Researcher: The target is the divalent-cation tolerance protein CutA: MSARLVVLCASNSEEEARRIARAVVGKQLAACVNIVPGATSIYRWEGAIEEASEWLLLMKTTAAAYPHLEREIRALHSYSVPEIIALPIERGAESYLSWMDAGTVTGDAT

The starting antibody Fv, numbered sequentially along each chain, is: VH: QITLKESGPTLVKPTQTLTLTCTVSGFSLTSYDVHWIRQPPGKALEWLGVIQTNGNKKYNAAFMSRLTITKDNSKNQVVLTMNNMDPVDTATYYCARVNTSNLSIEYWGQGTLVTVSS VL: DIQMTQSPSSLSASVGDRVTITCKASQDIRIMLAWYQQKPGKAPKLLIYDASNRQTGVPDRFSGSGYGTDFTFTISSLQPEDIATYFCQQNLLIPLTFGQGTKLEIK

The two are predicted to dock like this:
Amino acid sequence: MSARLVVLCASNSEEEARRIARAVVGKQLAACVNIVPGATSIYRWEGAIEEASEWLLLMKTTAAAYPHLEREIRALHSYSVPEIIALPIERGAESYLSWMDAGTVTGDAT
Amino acid sequence: QITLKESGPTLVKPTQTLTLTCTVSGFSLTSYDVHWIRQPPGKALEWLGVIQTNGNKKYNAAFMSRLTITKDNSKNQVVLTMNNMDPVDTATYYCARVNTSNLSIEYWGQGTLVTVSS
Amino acid sequence: DIQMTQSPSSLSASVGDRVTITCKASQDIRIMLAWYQQKPGKAPKLLIYDASNRQTGVPDRFSGSGYGTDFTFTISSLQPEDIATYFCQQNLLIPLTFGQGTKLEIK
């Protein structure tokens, strides 16, 4: 079985977040995407401190699907350097983890 | 009631800069993206670009060297600027908003015809 | 970019006829396709979203189907008020792209 991941991605609008979520779920690159509004991002950009309101995407996926997932996000995201980071799922309910495995592609299925 | 309305000049000379203003009502520019789309006479619609709720922009690559989209959230206005106009840019210009549930363009402005000629 | 190819470019039909218009995407867009009606001098009106779902207030005679790359729009019984141009649009990728349109006329 492939390792299970939660991938975090920030988006610039609800419209973009939904486009990304529908695409990656539709291609079975993620089993589920949660979209969480109300994120405030504070970061340094070109020598200044910047603030932005963003939508946080929590994508439930597997290591096998991750390379294709990242590629799809990059194709759809408006930023050239989008936030895309993966966290391993150490534990989860077995029925949910099995559902995640069944809902994501295995390897080179694109 | 959600509305969008385009305003600006209807006649522009070649090489001049077009500026169009989209005034929105019934929703906040801090909550929804606004798209610009044009339709040359008798031809397909062409997507020009979008300004996102946080002010980020994305442009169609075919136009990005000449295209700027800005907004003023407090005035409910989105502004399209297109440099170096040419007769092939003659079109009806629309601003539009999608329905975020299905990503289809549900709300269109009435459109404004811009003619580019000497 | 995703190219949308629509056919036919024009169509004449009689009141009561079944009308079918097709749209082909240059790559898999799953169900992420909309159909619009546009009357002369007016902005487009959304009829169908997600390939097959009617927008609120759209009569039952309008329907859509398809998945992937091949999509169909149907008017089951043509009415006089249905004279318009119809076009498809994909919403999977930016730039959003549109079919060339089908001009529908009454014989």

Modeller: Every structure and outcome discussed here comes from computational prediction rather than measurement.

Researcher: Does light-chain I94Q improve binding to the target?

Modeller: Yes, it is predicted to, and this design becomes the parent. The isoleucine, in CDR-L3, has no lasting contact with CutA, while the glutamine just reaches target E15 and R19. A polar amide may suit those charged neighbours better than a hydrocarbon does, though such light contact explains little.

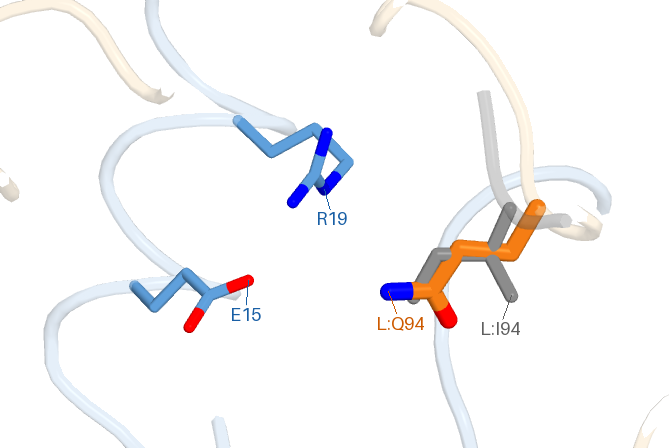
Light-chain I94Q, with the old side chain in gray, the new one in orange, and target E15 and R19 in blue. The close-ups each come from a single predicted structure, whose polar contacts are dashed; the text counts only contacts that most of the models share.

Researcher: Could heavy-chain N56D give the binder a tighter hold?

Modeller: No, the predicted hold is looser, so the parent stays. In CDR-H2, the asparagine rests against target N12 and Y79 and hydrogen-bonds to target S78. Aspartate trades all that for a hydrogen bond to target N12. The lost packing, or the cost of placing a charge against this neutral patch, may be responsible.

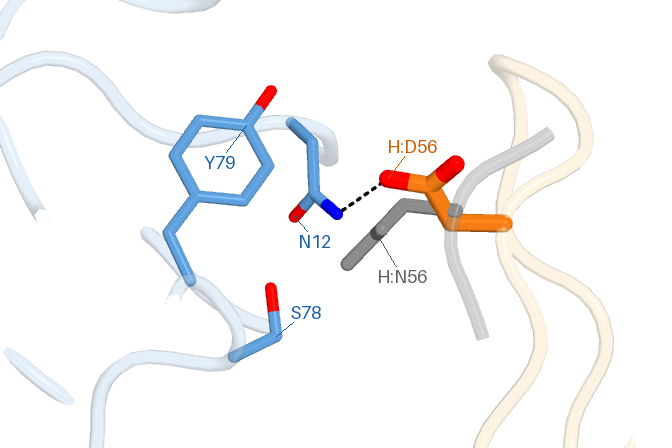
Heavy-chain N56D with target N12, S78 and Y79.

Researcher: Is it true that heavy-chain T53Y would leave binding unaffected?

Modeller: No, predicted binding drops sharply, and threonine is kept. This CDR-H2 residue hydrogen-bonds to the backbone of target N12. The tyrosine design has no reliable pose, so its contacts are unknown. Plausibly, a large ring cannot fit where a short side chain approaches the target's backbone so closely.

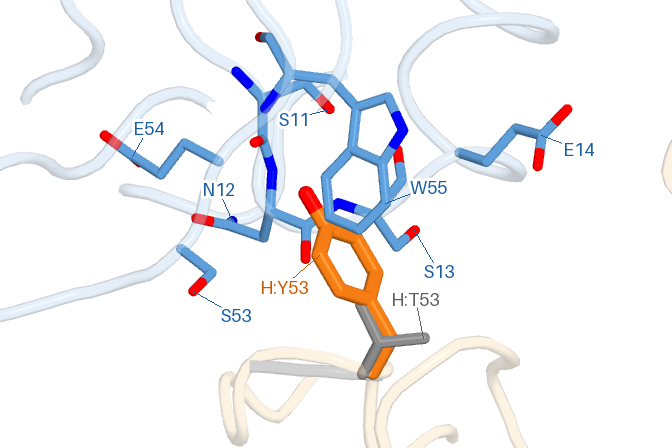
Heavy-chain T53Y laid onto the parent's pose, with target S11 to E14 and S53 to W55.

Researcher: Is heavy-chain N54W together with light-chain L92F harmful or helpful?

Modeller: Very harmful, the predictions suggest, and neither is kept. Heavy-chain N54, in CDR-H2, lies against target N12 and hydrogen-bonds to it. Light-chain L92, in CDR-L3, only grazes target R19, A23, E72 and L76. With both aromatics in place, the binder cannot be positioned with confidence. Crowding is possible, but the blame cannot be assigned to either substitution.

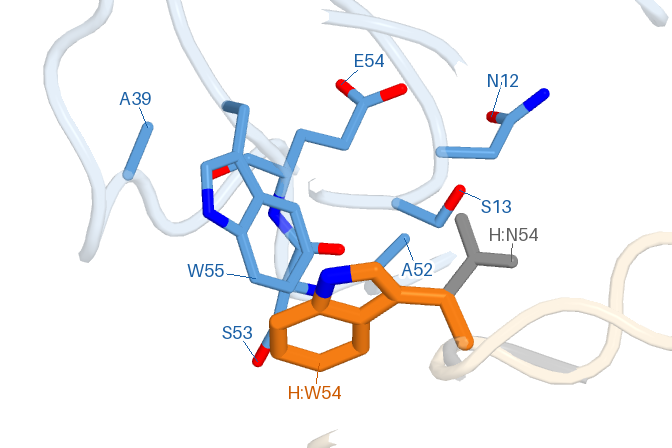
Heavy-chain N54W laid onto the parent's pose, with target residues including N12, S13 and A52 to W55.

Researcher: Does heavy-chain N54D on its own improve binding?

Modeller: No, it makes predicted binding far worse, so asparagine remains. The parent's contact with target N12 gives way to an uncertain pose. Aspartate is nearly the same size as asparagine, which points to charge as the problem, perhaps because target E54 is nearby.

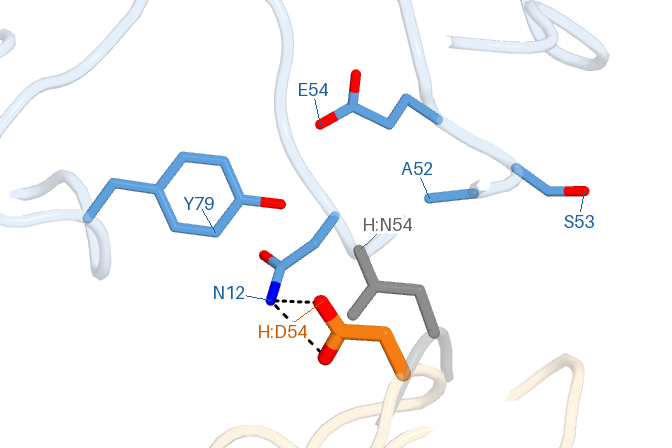
Heavy-chain N54D with target N12, A52, S53, E54 and Y79.

Researcher: Could light-chain D50Y tighten the hold on the target?

Modeller: No, the modelled hold is much looser, and the parent is unchanged. This CDR-L2 aspartate forms a salt bridge with R22 on a target helix. Tyrosine removes the negative charge and adds bulk, and no dependable pose emerges. That suggests the charge pair is an anchor, though size could also matter.

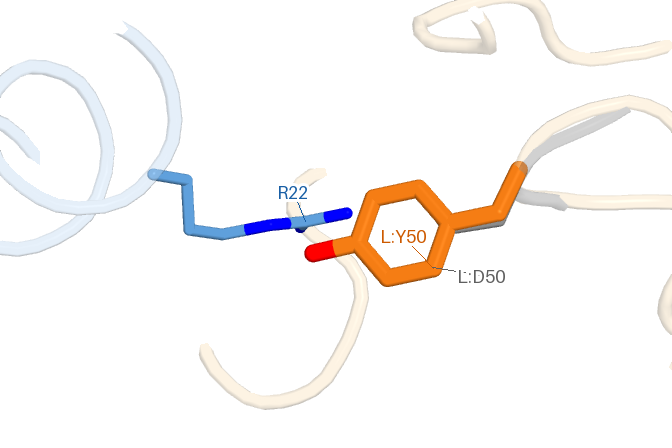
Light-chain D50Y laid onto the parent's pose, with target R22.

Researcher: Would light-chain R30F leave binding unaffected?

Modeller: No, binding is expected to rise, and this is the new parent. The CDR-L1 arginine lies against target K27, whereas phenylalanine settles against target G26. Glycine leaves the helix backbone exposed, offering a surface for a flat ring. Removing a positive charge from beside a lysine may help too.

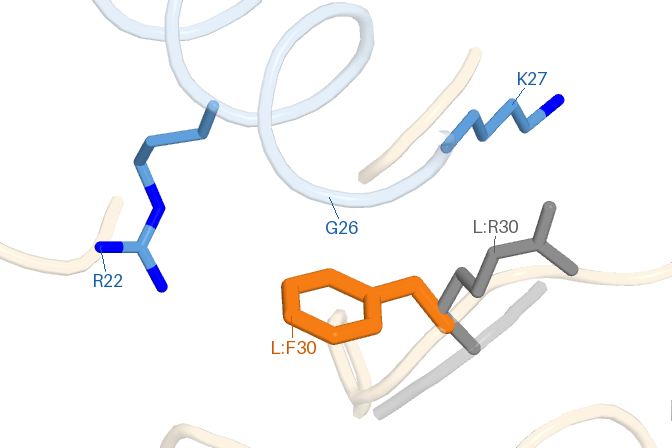
Light-chain R30F with target R22, G26 and K27.

Researcher: Is heavy-chain Q52Y harmful or helpful?

Modeller: Neither, according to the predictions, so glutamine stays. From CDR-H2, it hydrogen-bonds to target N12, E16 and S78. Tyrosine instead packs against those residues and target S13. Nearby, heavy-chain N54 gains a hydrogen bond to the backbone of target N12, and heavy-chain N56 exchanges its bond to target S78 and packing against Y79 for bonds to target N12 and Y79. The gains and losses seem to cancel.

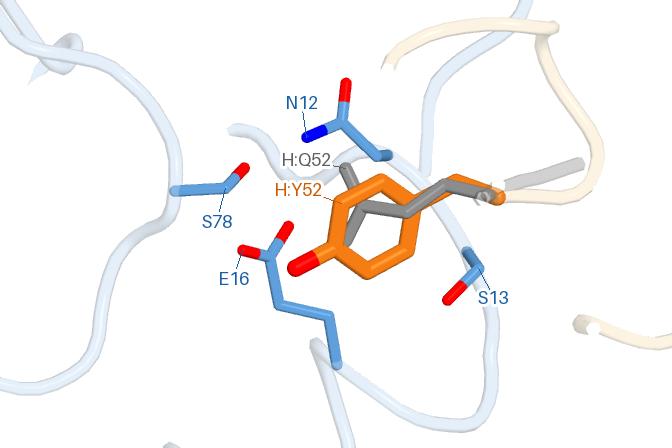
Heavy-chain Q52Y with target N12, S13, E16 and S78.

Researcher: Does heavy-chain K58H improve binding?

Modeller: No, it's predicted to be roughly neutral and isn't carried forward. The CDR-H2 lysine brushes target A75, L76 and H77, and histidine brushes target S78. Heavy-chain N56 switches its hydrogen bond from target S78 to Y79, heavy-chain N54 loses its bond to target N12, and heavy-chain T100 stops packing against target E15. Neither side chain at 58 engages firmly, which may explain the tolerance.

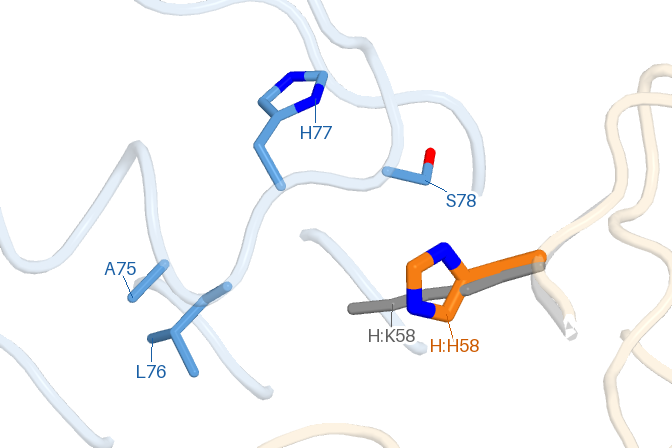
Heavy-chain K58H with target A75, L76, H77 and S78.

Researcher: Could heavy-chain D33Y give a tighter hold?

Modeller: No, the computed hold is far looser, so aspartate is retained. It sits in CDR-H1, hydrogen-bonding to target S13 and pressing against target E15 despite their like charges. Tyrosine would remove that repulsion, but the design has no trustworthy pose. The site may need a short hydrogen-bond acceptor.

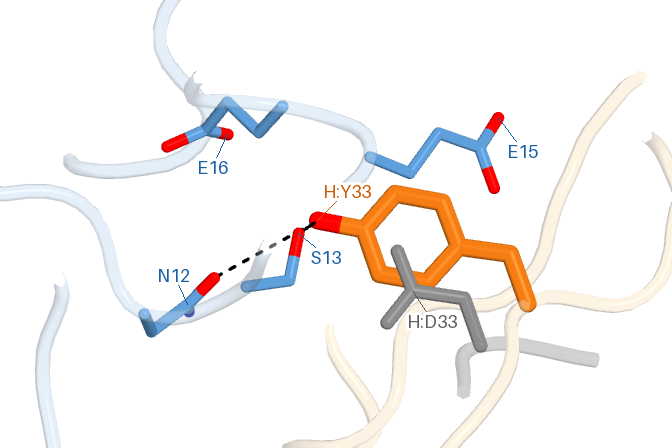
Heavy-chain D33Y with target N12, S13, E15 and E16.

Researcher: Is it true that heavy-chain N54S would leave binding unaffected?

Modeller: Yes, predicted binding is essentially unaffected, and the parent stays. Serine still lies against target N12 but lacks asparagine's hydrogen bond to it, and heavy-chain N56 loses its bond to target S78. Those bonds therefore look dispensable. Set beside heavy-chain N54D, this suggests that staying uncharged matters more at this position.

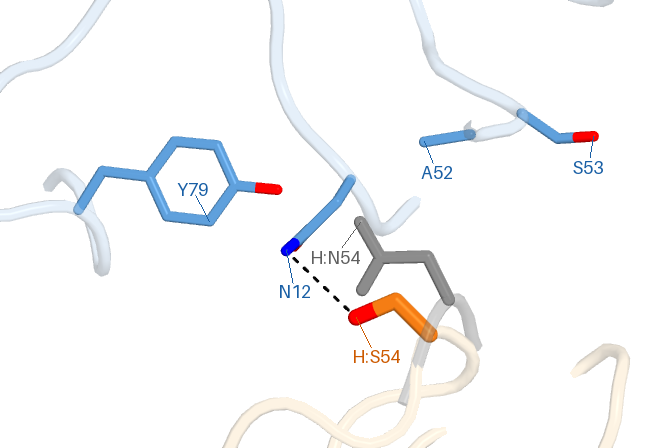
Heavy-chain N54S with target N12, A52, S53 and Y79.

Researcher: Is heavy-chain D33Q harmful or helpful?

Modeller: Very harmful in the predictions, so it is dropped. Aspartate's contacts with target S13 and E15 again give way to an unreliable pose. Glutamine and tyrosine are both longer and uncharged, so aspartate's short reach, its carboxylate or both probably outweigh any repulsion from target E15.

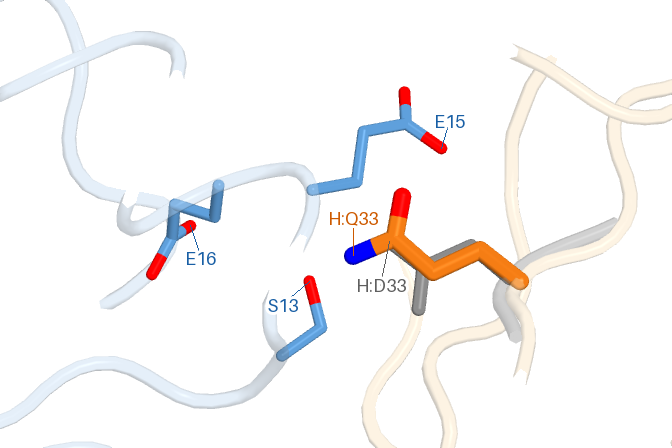
Heavy-chain D33Q laid onto the parent's pose, with target S13, E15 and E16.

Researcher: Does heavy-chain N56V combined with light-chain Q94E improve binding?

Modeller: No, the pair makes predicted binding worse, and neither is kept. The asparagine hydrogen-bonds to target S78 and rests against Y79, while valine only skims these and target N12. The new glutamate forms a salt bridge with target R19 but sits near the like charge of target E15. Heavy-chain N54 gains a hydrogen bond to target Y79, and heavy-chain K58 gains a salt bridge with target E16 and a bond to the backbone of target L76. Lost packing or repulsion might outweigh these gains, but the two substitutions' effects cannot be separated.

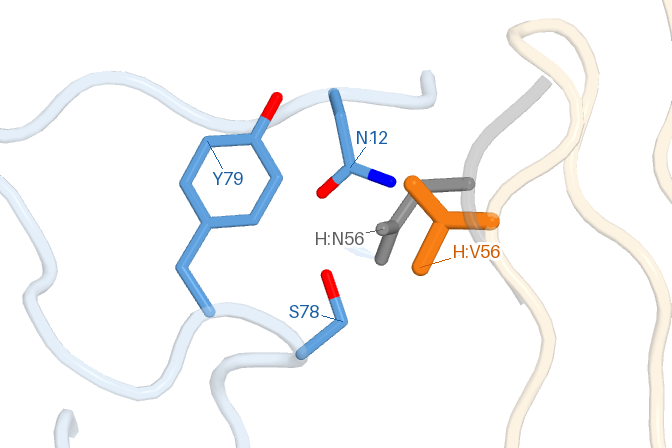
Heavy-chain N56V with target N12, S78 and Y79.

Researcher: Could light-chain M32G give the binder a tighter hold?

Modeller: No, a much looser hold is predicted, and methionine stays. This CDR-L1 side chain lies against target R22. Glycine has nothing to offer in its place, and the pose becomes uncertain. An empty space at the interface or a floppier loop could account for that.

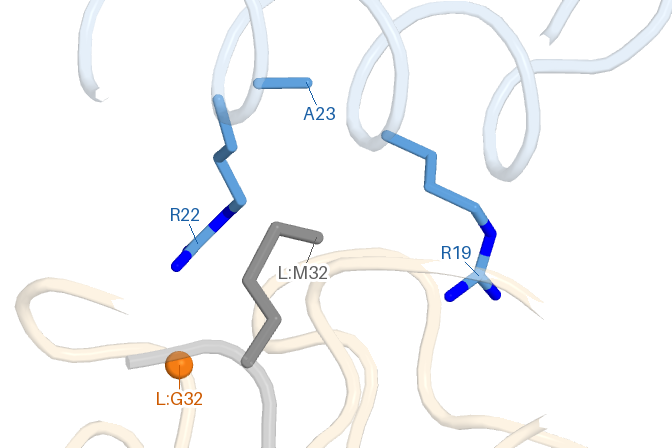
Light-chain M32G with target R19, R22 and A23.

Researcher: Would heavy-chain T100L leave binding unaffected?

Modeller: No, modelled binding rises, and this design becomes the parent. In CDR-H3, threonine touches target E15, whereas leucine spreads across target E14, E15 and R18. Charged residues have hydrocarbon stems, which leucine probably covers better. New hydrogen bonds also join heavy-chain N54 to the backbone of target N12, and the backbone of light-chain D28 to target K27.

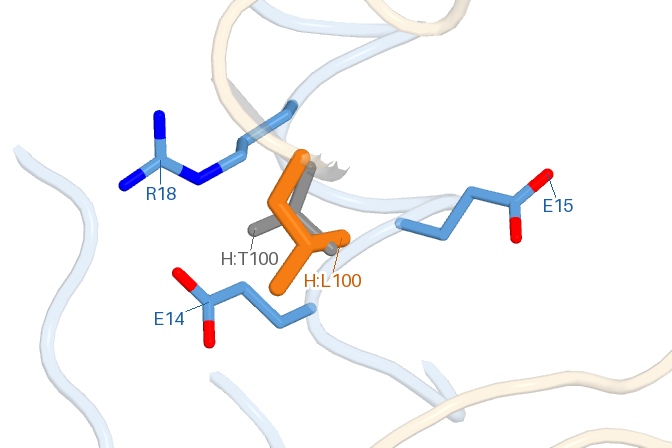
Heavy-chain T100L with target E14, E15 and R18.

Researcher: Is light-chain Q94Y harmful or helpful?

Modeller: Neither, as modelled, so glutamine remains. It only just reaches target E15 and R19, while tyrosine hydrogen-bonds to both and leans on R19. Light-chain F30 also gains contact with target K27. However, heavy-chain L103 loses its packing against target E15, as does light-chain L93 against target A75, which may offset the gains.

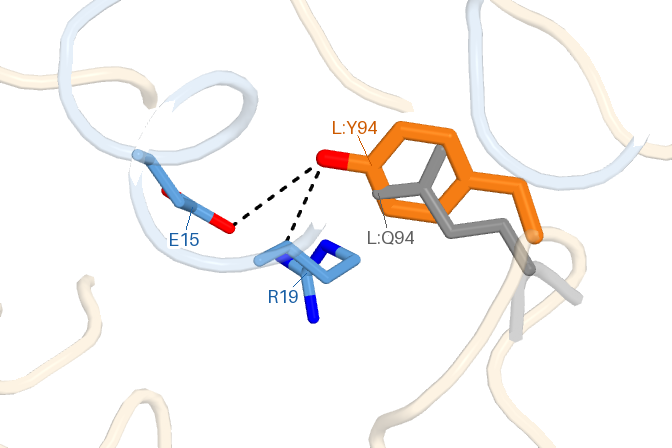
Light-chain Q94Y with target E15 and R19.

Researcher: Does heavy-chain L103I with light-chain L93Q improve binding?

Modeller: Yes, predicted binding improves, and both pass into the parent. The CDR-H3 leucine contacts target E15, R18, R19 and R22, of which isoleucine keeps R19 and R22. The CDR-L3 leucine rests against target A75 and L76, while glutamine merely grazes A75. Light-chain F30 gains packing against target K27, but the substituted residues touch less than before. The contacts don't readily explain the improvement, and neither substitution can be credited alone.

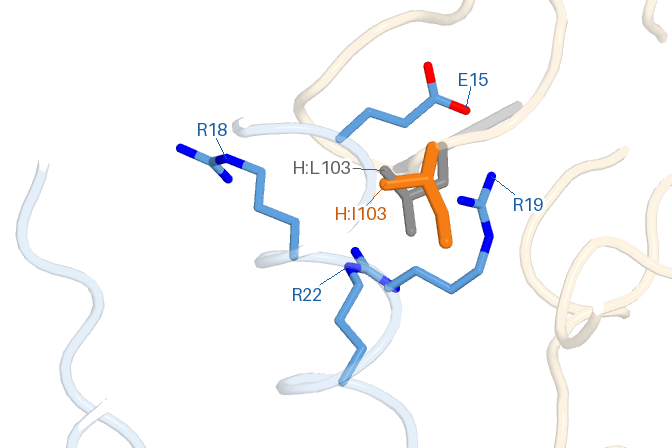
Heavy-chain L103I with target E15, R18, R19 and R22.

Researcher: Could heavy-chain L100K tighten the hold?

Modeller: No, the expected hold is looser, so leucine stays. Lysine packs against target E14 and forms a salt bridge with it, but gives up leucine's contact with target E15 and R18. Heavy-chain H35 gains packing against target E15, while hydrogen bonds are lost between heavy-chain N54 and the backbone of target S53, and between the backbone of heavy-chain S101 and target R22. Broad packing seems to be worth more here than a charge pair.

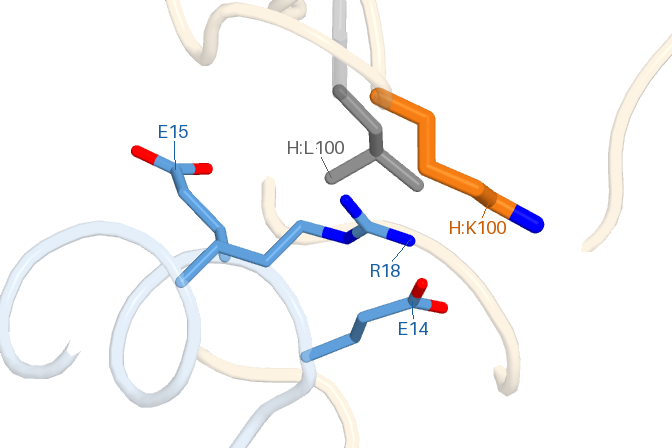
Heavy-chain L100K with target E14, E15 and R18.

Researcher: Which design ranks best overall?

Modeller: The one carrying heavy-chain T100L and L103I with light-chain R30F, L93Q and I94Q. It ranks far above the start, and its interface is predicted with confidence. Its sequence is: VH: QITLKESGPTLVKPTQTLTLTCTVSGFSLTSYDVHWIRQPPGKALEWLGVIQTNGNKKYNAAFMSRLTITKDNSKNQVVLTMNNMDPVDTATYYCARVNLSNISIEYWGQGTLVTVSS VL: DIQMTQSPSSLSASVGDRVTITCKASQDIFIMLAWYQQKPGKAPKLLIYDASNRQTGVPDRFSGSGYGTDFTFTISSLQPEDIATYFCQQNLQQPLTFGQGTKLEIK

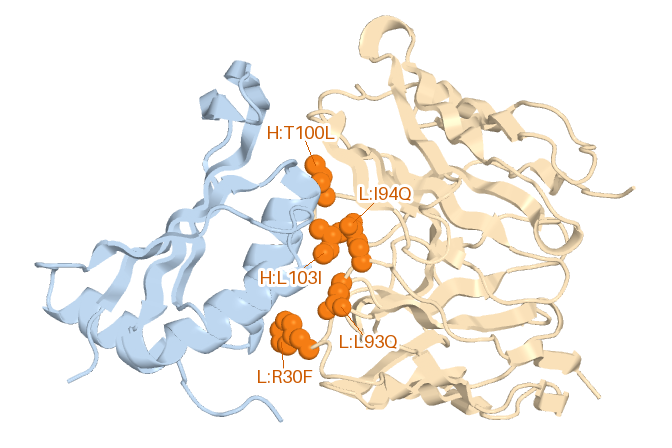
The whole final complex, with the target in pale blue, the binder in pale orange and the side chains that differ from the start as orange spheres.

Researcher: What does this target want from a binder?

Modeller: Around target N12, S13 and S78, the predictions favor compact polar side chains on the heavy chain: aspartate at 33, threonine at 53, asparagine or serine at 54 and asparagine at 56. Heavy-chain 52 accepts glutamine or tyrosine, and 58 lysine or histidine.

Along the target's helical stretch from E14 to K27, they favor nonpolar packing, with leucine at heavy-chain 100, phenylalanine at light-chain 30 and methionine at light-chain 32, plus light-chain D50 to pair with target R22. Light-chain 94 does best with an uncharged residue capable of hydrogen bonding, glutamine or tyrosine. Heavy-chain I103 and light-chain Q93 are supported only as a pair. Heavy-chain H35 and V98 meet target E15, and the backbone of light-chain N91 meets target R19, but no design tests them.

The predictions argue against aspartate at heavy-chain 54 or 56, longer side chains at heavy-chain 33, tyrosine at heavy-chain 53 or light-chain 50, glycine at light-chain 32, and trading the broad packing at heavy-chain 100 for a salt bridge.